Substitutions in a helical minibinder against a beta-lactamase hydrolase-like protein

The target was a beta-lactamase hydrolase-like protein from Hyphomicrobiales, or possibly one domain of it: MKQVTDKLWISGQPTDADLAVAAQAGIRRIINNRPENEEPTQPGMAEAAALAGQLGMDFVNVPVTPGRYTLEAVRAFQKAFAEAQGPVLAHCKGGTRSLTLWAIGEVLDGRMKLTDIDALGERLGTNLAGAKDWLRTNS

The starting design was a 67-residue minibinder: SRLAELARVRQQTPITLRIARVLQTHYRAKKAAGLLSEEEVAYTEEVIAALFAFYPALKRKERRLAQ

Computed backbone of the complex, before any changes:
Amino acid sequence: MKQVTDKLWISGQPTDADLAVAAQAGIRRIINNRPENEEPTQPGMAEAAALAGQLGMDFVNVPVTPGRYTLEAVRAFQKAFAEAQGPVLAHCKGGTRSLTLWAIGEVLDGRMKLTDIDALGERLGTNLAGAKDWLRTNS
Amino acid sequence: SRLAELARVRQQTPITLRIARVLQTHYRAKKAAGLLSEEEVAYTEEVIAALFAFYPALKRKERRLAQ
Repeated sequence: MKQVTDKLWISGQPTDADLAVAAQAGIRRIINNRPENEEPTQPGMAEAAALAGQLGMDFVNVPVTPGRYTLEAVRAFQKAFAEAQGPVLAHCKGGTRSLTLWAIGEVLDGRMKLTDIDALGERLGTNLAGAKDWLRTNS
Repeated sequence: SRLAELARVRQQTPITLRIARVLQTHYRAKKAAGLLSEEEVAYTEEVIAALFAFYPALKRKERRLAQ
């Protein structure tokens, strides 16, 4: 898990053990940004939600196909994050989509500048060119 | 404060055990079904062991704080 803010962590696809570690660390909500059946080895949405619930965490799906960000998905991510009862772990396959959704929302709302995206990506070891491309096209 | 920390430790102890038991149950089922790689087995066993080992550490801390 990589920490983005005091309340937000990101990761790639968590294992069952990773979900238990997250629960023990105080994560209260998982946001899944992977579409169902993206890869045959990924957990199903229902399976992941059930395990998260047994571990005492909420589970919310905001699925995004790589490179196909929408304002709807950005706002759904923001809603899921804002409504969480505590710290959040957001994930996709590698973490890039999750961080991209969050970063787009921060720039749209004026909490971060478009020019700050490269520094964010460098700090977290994540390529955020997709966030910049989306913001340039949709602003 | 010492009292606030004692309350947190008392609250955390049963939560840690529940997490350990939930993970262990899911792990045993997936391992028996052949759904875990050697790397996943090793990692998951380490996490389960760490969670269960944490319980005696929390109980010792609880006793110290309750003095």

The site lay on two helical stretches of the target, D16 to Q24 and E47 to L55, where small or aliphatic residues sat among acids and glutamines. The binder's first helix contributed T16, I19, V22, L23, H26 and K30, and its second Y43, T44, V47 and L51. All structures and outcomes here were computed, not measured. Each step was compared with the baseline, the best design up to that point.

The first step, I19L+L23H, likely diminished binding greatly, according to the model. Binder I19 had rested against target A20, A23, Q24 and L55, and binder L23 against target D16, A17 and A20. The variant could not be placed reliably. Reshaping one hydrophobic side chain and making the other polar may have spoiled the fit over the alanines.

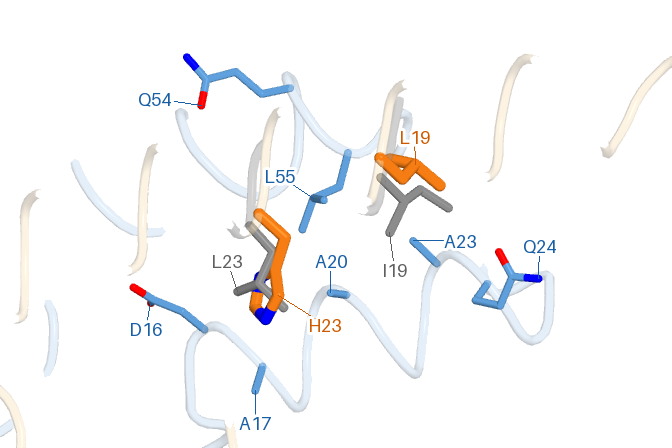
I19L+L23H overlaid on the earlier pose near target A17, A20, A23 and L55, with old side chains gray, new ones orange and target residues blue. In every panel, a dashed line is a polar contact in that particular model; the text counts only contacts that most of the models share.

With K30M+E40V, the baseline was predicted to remain much the better binder. Binder K30 had formed salt bridges with target D16 and E47, whereas binder E40 only grazed target T15. No dependable pose emerged. Methionine cannot pair with acids, which makes K30M the likelier cause, though it was not tested alone.

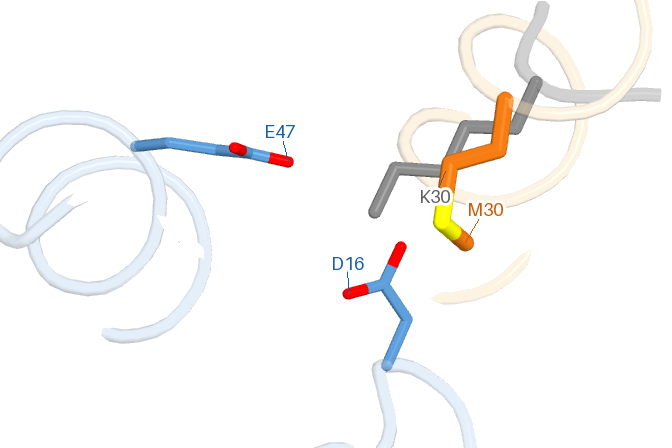
K30M overlaid on the earlier pose, with target D16 and E47.

T16E+T44V was expected to weaken the complex severely. At binder position 16, glutamate still leaned on target Q24 but lost threonine's hydrogen bond to it. At position 44, valine only brushed target A17, where threonine had sat snugly. Either loss could have mattered.

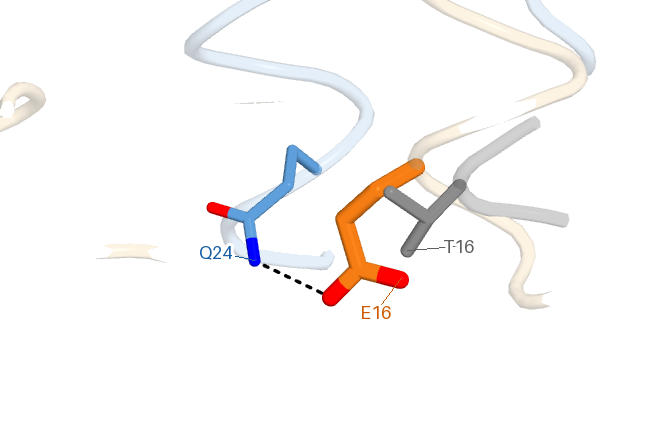
T16E beside target Q24.

It seemed that P14A+T25R left predicted affinity higher, and this became the baseline. Binder R25 made a hydrogen bond to target Q54, where threonine had made no lasting contact, and binder Y43 gained packing against target D18. Position 14 stayed out of the interface, but alanine suits a helix better than proline, so either substitution may have helped.

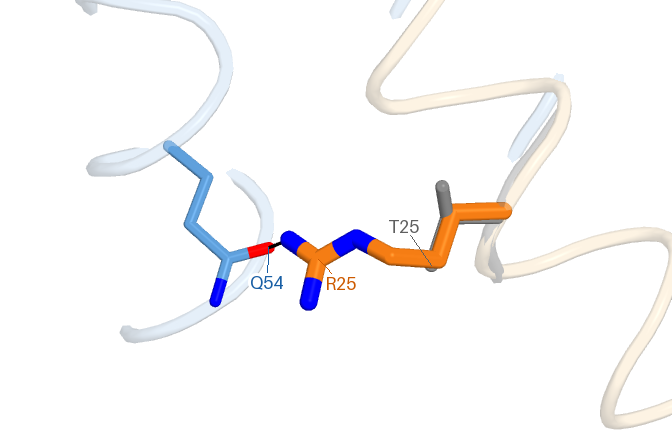
T25R beside target Q54.

By the model's account, Q12F+L51I likely cut binding sharply. Binder Q12 had skimmed target Q24 and binder L51 had lain against it, but the variant's placement was uncertain. An aromatic ring or a beta-branched side chain may have fitted poorly around that glutamine.

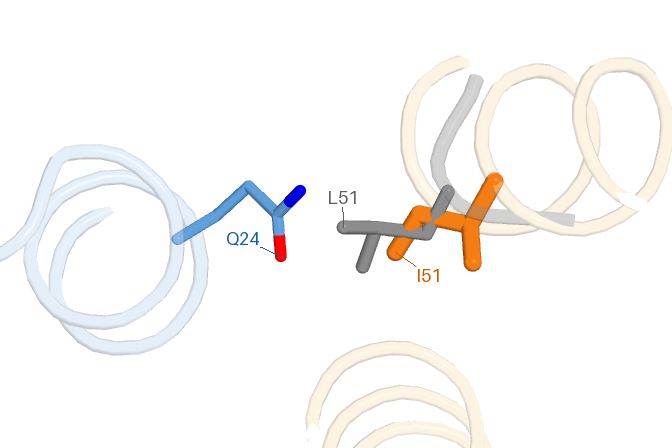
L51I overlaid on the earlier pose, with target Q24.

Against L23K+V47I, the baseline was computed to bind far better. Binder L23 and V47 had shared target A17, with the valine also covering target V21. The model found no convincing arrangement. Lysine might have put a charge on a largely nonpolar patch, or isoleucine might have crowded it.

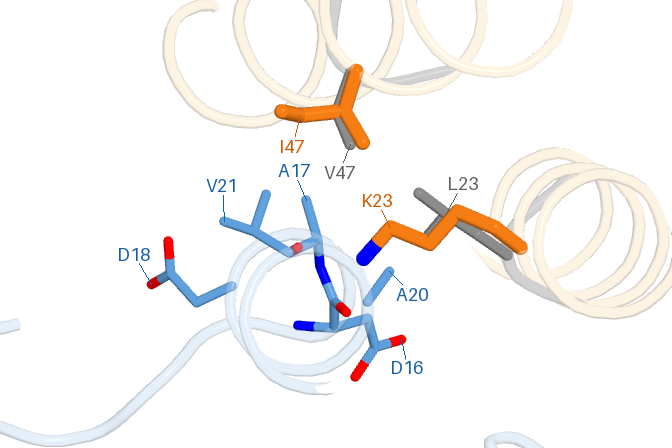
L23K+V47I overlaid on the earlier pose, with target D16, A17, A20 and V21.

I19E+V22L was expected to give a much weaker complex. Binder I19 and V22 had both met target L55, with V22 also against target Q54, and the variant had no trustworthy pose. Burying a carboxylate is costly, so the glutamate was a plausible culprit, although the larger leucine may have contributed.

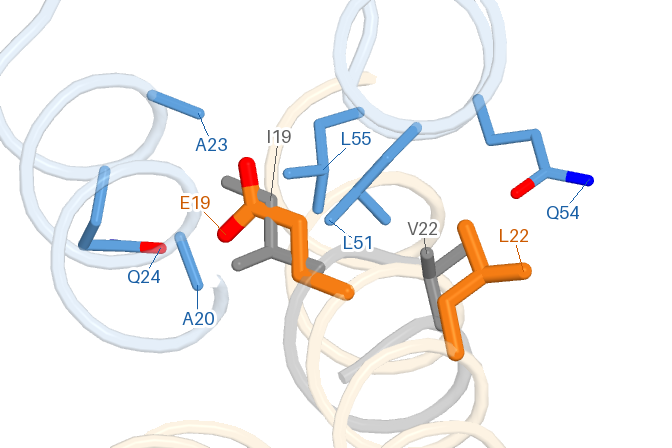
I19E+V22L with target A20, A23, Q24, Q54 and L55.

H26E+Y43K appeared to leave modelled affinity far lower. Binder H26 had lain on target L51 and hydrogen-bonded to target Q54, while binder Y43 had covered target A17 and D18 and hydrogen-bonded to the latter. The binder shifted to another pose in which neither replacement held a contact, suggesting that one or both rings had helped orient it.

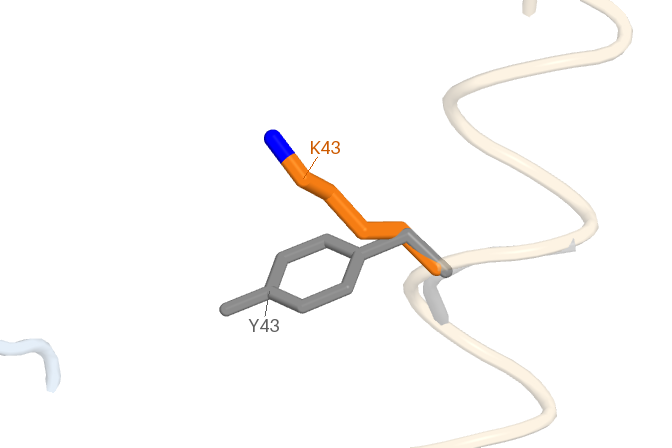
Y43K with the old binder overlaid on the new pose and no target residue near enough to draw.

The model indicated that Q12M+R25T likely reduced binding heavily. It removed the side chain that had linked binder position 25 to target Q54 and changed the one skimming target Q24. No reliable complex resulted. Since the starting design had also carried T25, that lost hydrogen bond seems an incomplete explanation.

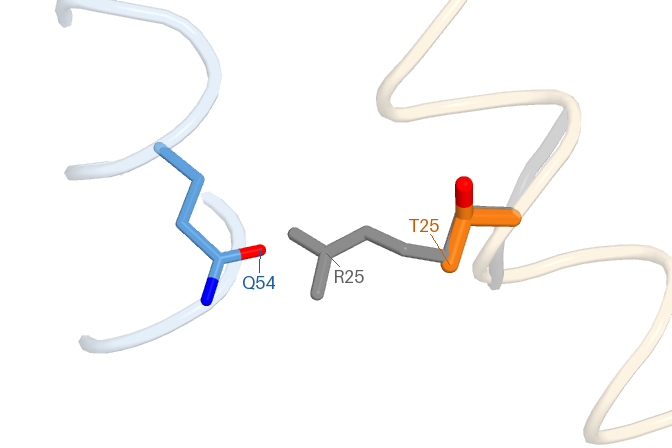
R25T overlaid on the earlier pose, with target Q54.

T13A+F54I was predicted to outperform the baseline, and it took over that role. Binder position 13 had no persistent target contact before or after, and isoleucine at binder position 54 touched target Q24 as lightly as phenylalanine had. The contacts did not explain the gain, though alanine may have steadied the first helix.

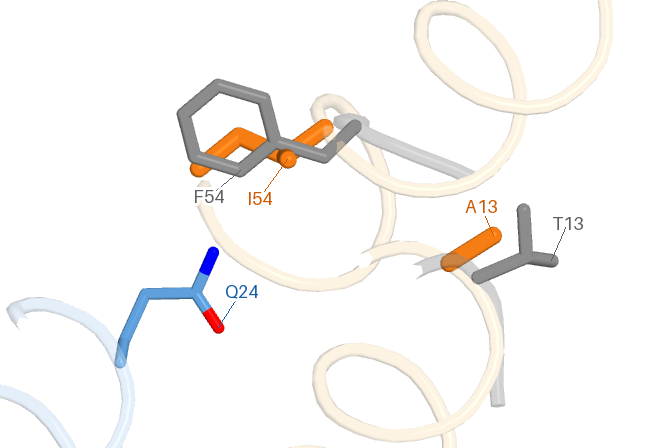
T13A+F54I with target Q24.

R18Q+T44W was expected to weaken the complex markedly. Binder Q18 kept the hydrogen bond that R18 made to the backbone of target Q54. Tryptophan spread across target D16 and A17, but binder K30 lost its salt bridge to target E47 and binder V47 lost its hold on target A17. The large ring may have displaced its neighbours.

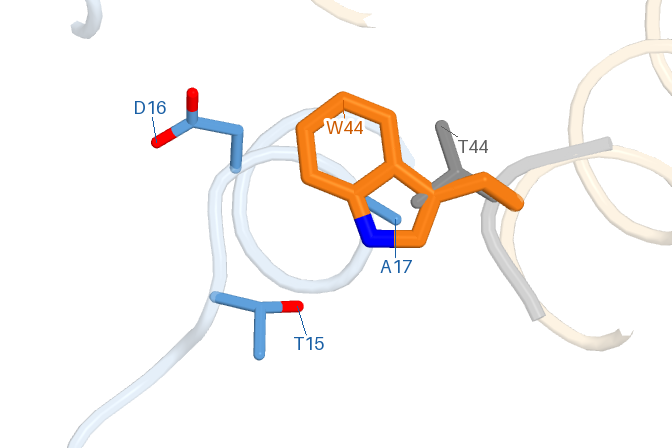
T44W with target T15, D16 and A17.

H26R+V41I seemed to leave predicted affinity about where it was, and the baseline stayed. Binder R26 kept contact with target L51 and formed salt bridges to target D16 and E47. However, the histidine's hydrogen bond to target Q54 disappeared, as did the bridge from binder K30 to E47, so gains and losses may have cancelled. Position 41 remained outside the interface.

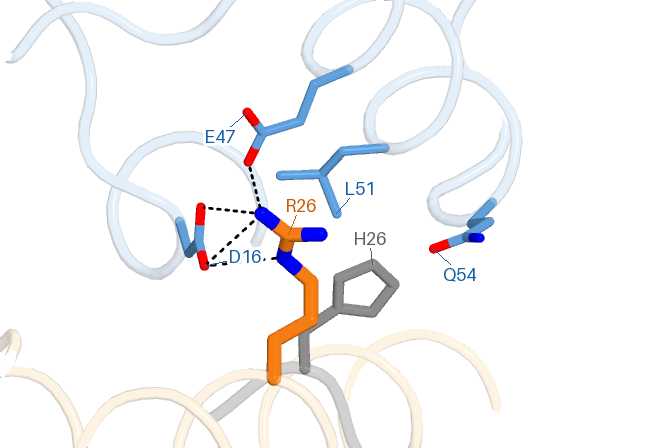
H26R with target D16, E47, L51 and Q54.

From what the model said, R18L+R25E likely diminished binding drastically. Binder R18 had bonded to the backbone of target Q54, while R25 by now only grazed that residue. The variant could not be positioned with confidence. Leucine's side chain cannot make that hydrogen bond, and losing two arginines while adding a glutamate may have been unfavorable near an acidic site.

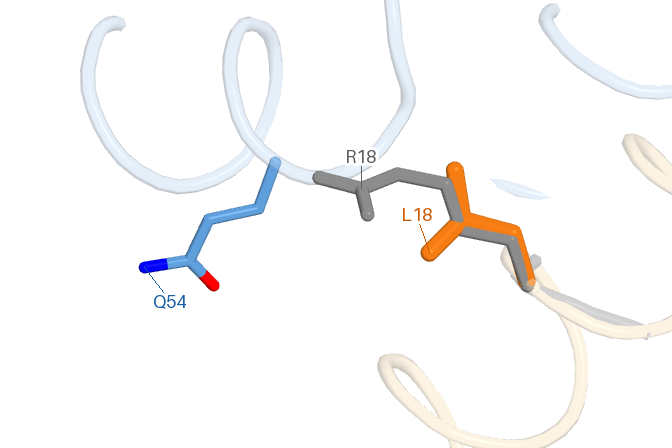
R18L overlaid on the earlier pose, with target Q54.

Compared with Q12T+L51Y, the baseline was predicted to be the better binder. Both replacements touched target Q24 much as before, but binder T16 lost its packing on Q24 and binder V47 its packing on target A17. The bulkier tyrosine may have nudged the helices out of position.

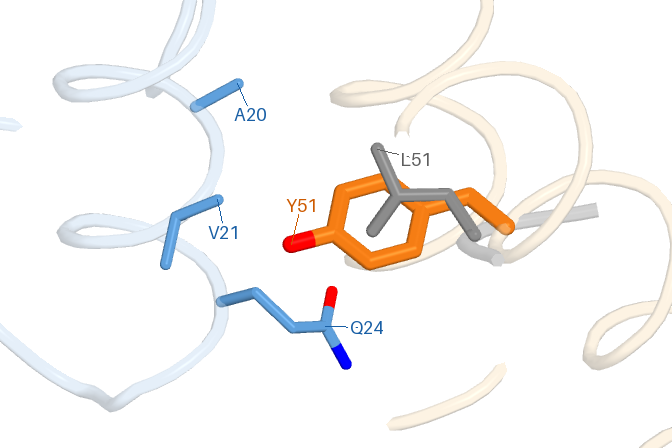
L51Y with target A20, V21 and Q24.

T44V+L51A was expected to weaken the complex greatly. Valine again made only glancing contact with target A17. Alanine at binder position 51 no longer engaged target Q24, and binder T16 also lost its packing there, suggesting that leucine had helped seat that end of the interface.

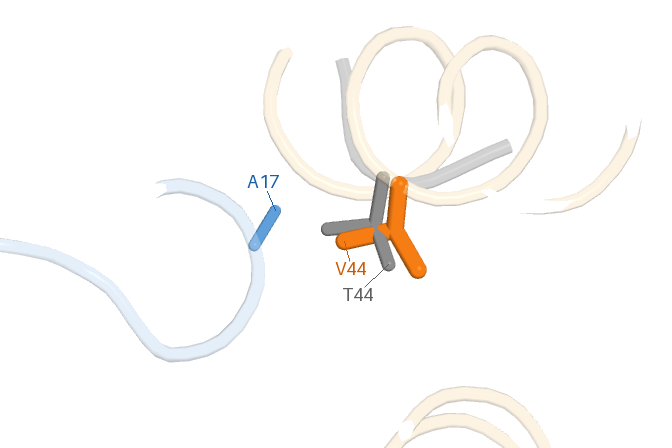
T44V beside target A17.

Q12I+V47M appeared to leave computed affinity much lower. Binder V47 had fitted against target A17 and V21, and binder Q12 had lightly touched target Q24. No credible pose was found. Like isoleucine earlier, methionine may have been too large at position 47, but neither was tried alone.

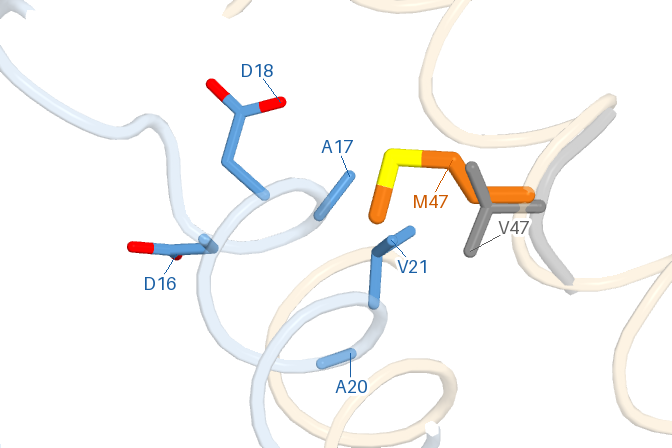
V47M overlaid on the earlier pose, with target A17, A20 and V21.

The best design overall carried T13A+P14A+T25R+F54I and was predicted to bind far better than the start, with a confidently modelled interface: SRLAELARVRQQAAITLRIARVLQRHYRAKKAAGLLSEEEVAYTEEVIAALFAIYPALKRKERRLAQ

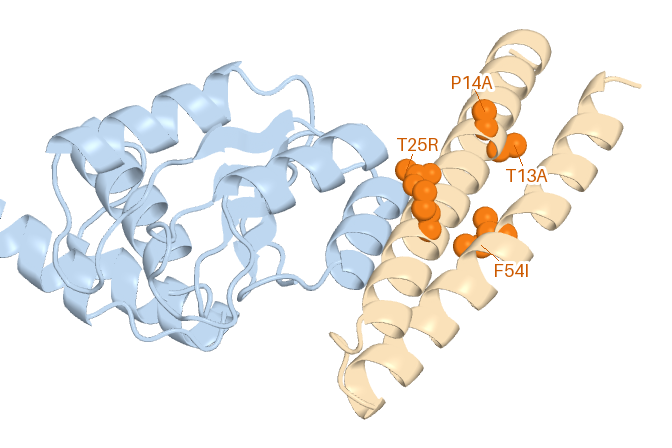
The final complex, with the target pale blue, the binder pale orange and side chains that differ from the start as orange spheres.

For this target, the predictions favored a closely fitted aliphatic centre: binder I19, V22, L23 and V47 over target A17, A20, V21, A23 and L55, with a small T44 beside A17. Around it, they favored binder T16 as a hydrogen-bond partner for target Q24, binder L51 to pack on that same glutamine, Y43 to bond with target D18, and a positive K30 facing target D16 and E47. Near target Q54 they favored polar side chains at binder positions 18, 25 and 26, with histidine or arginine apparently acceptable at 26.

The gains came from pairs of substitutions outside that centre, each including a new alanine in the first helix. The predictions argued against charge or extra bulk in the centre, aromatic rings at binder positions 44 and 51, replacing binder Q12, and losing the basic residues at the rim. Because every substitution came with a partner, these preferences remain inferences about individual positions.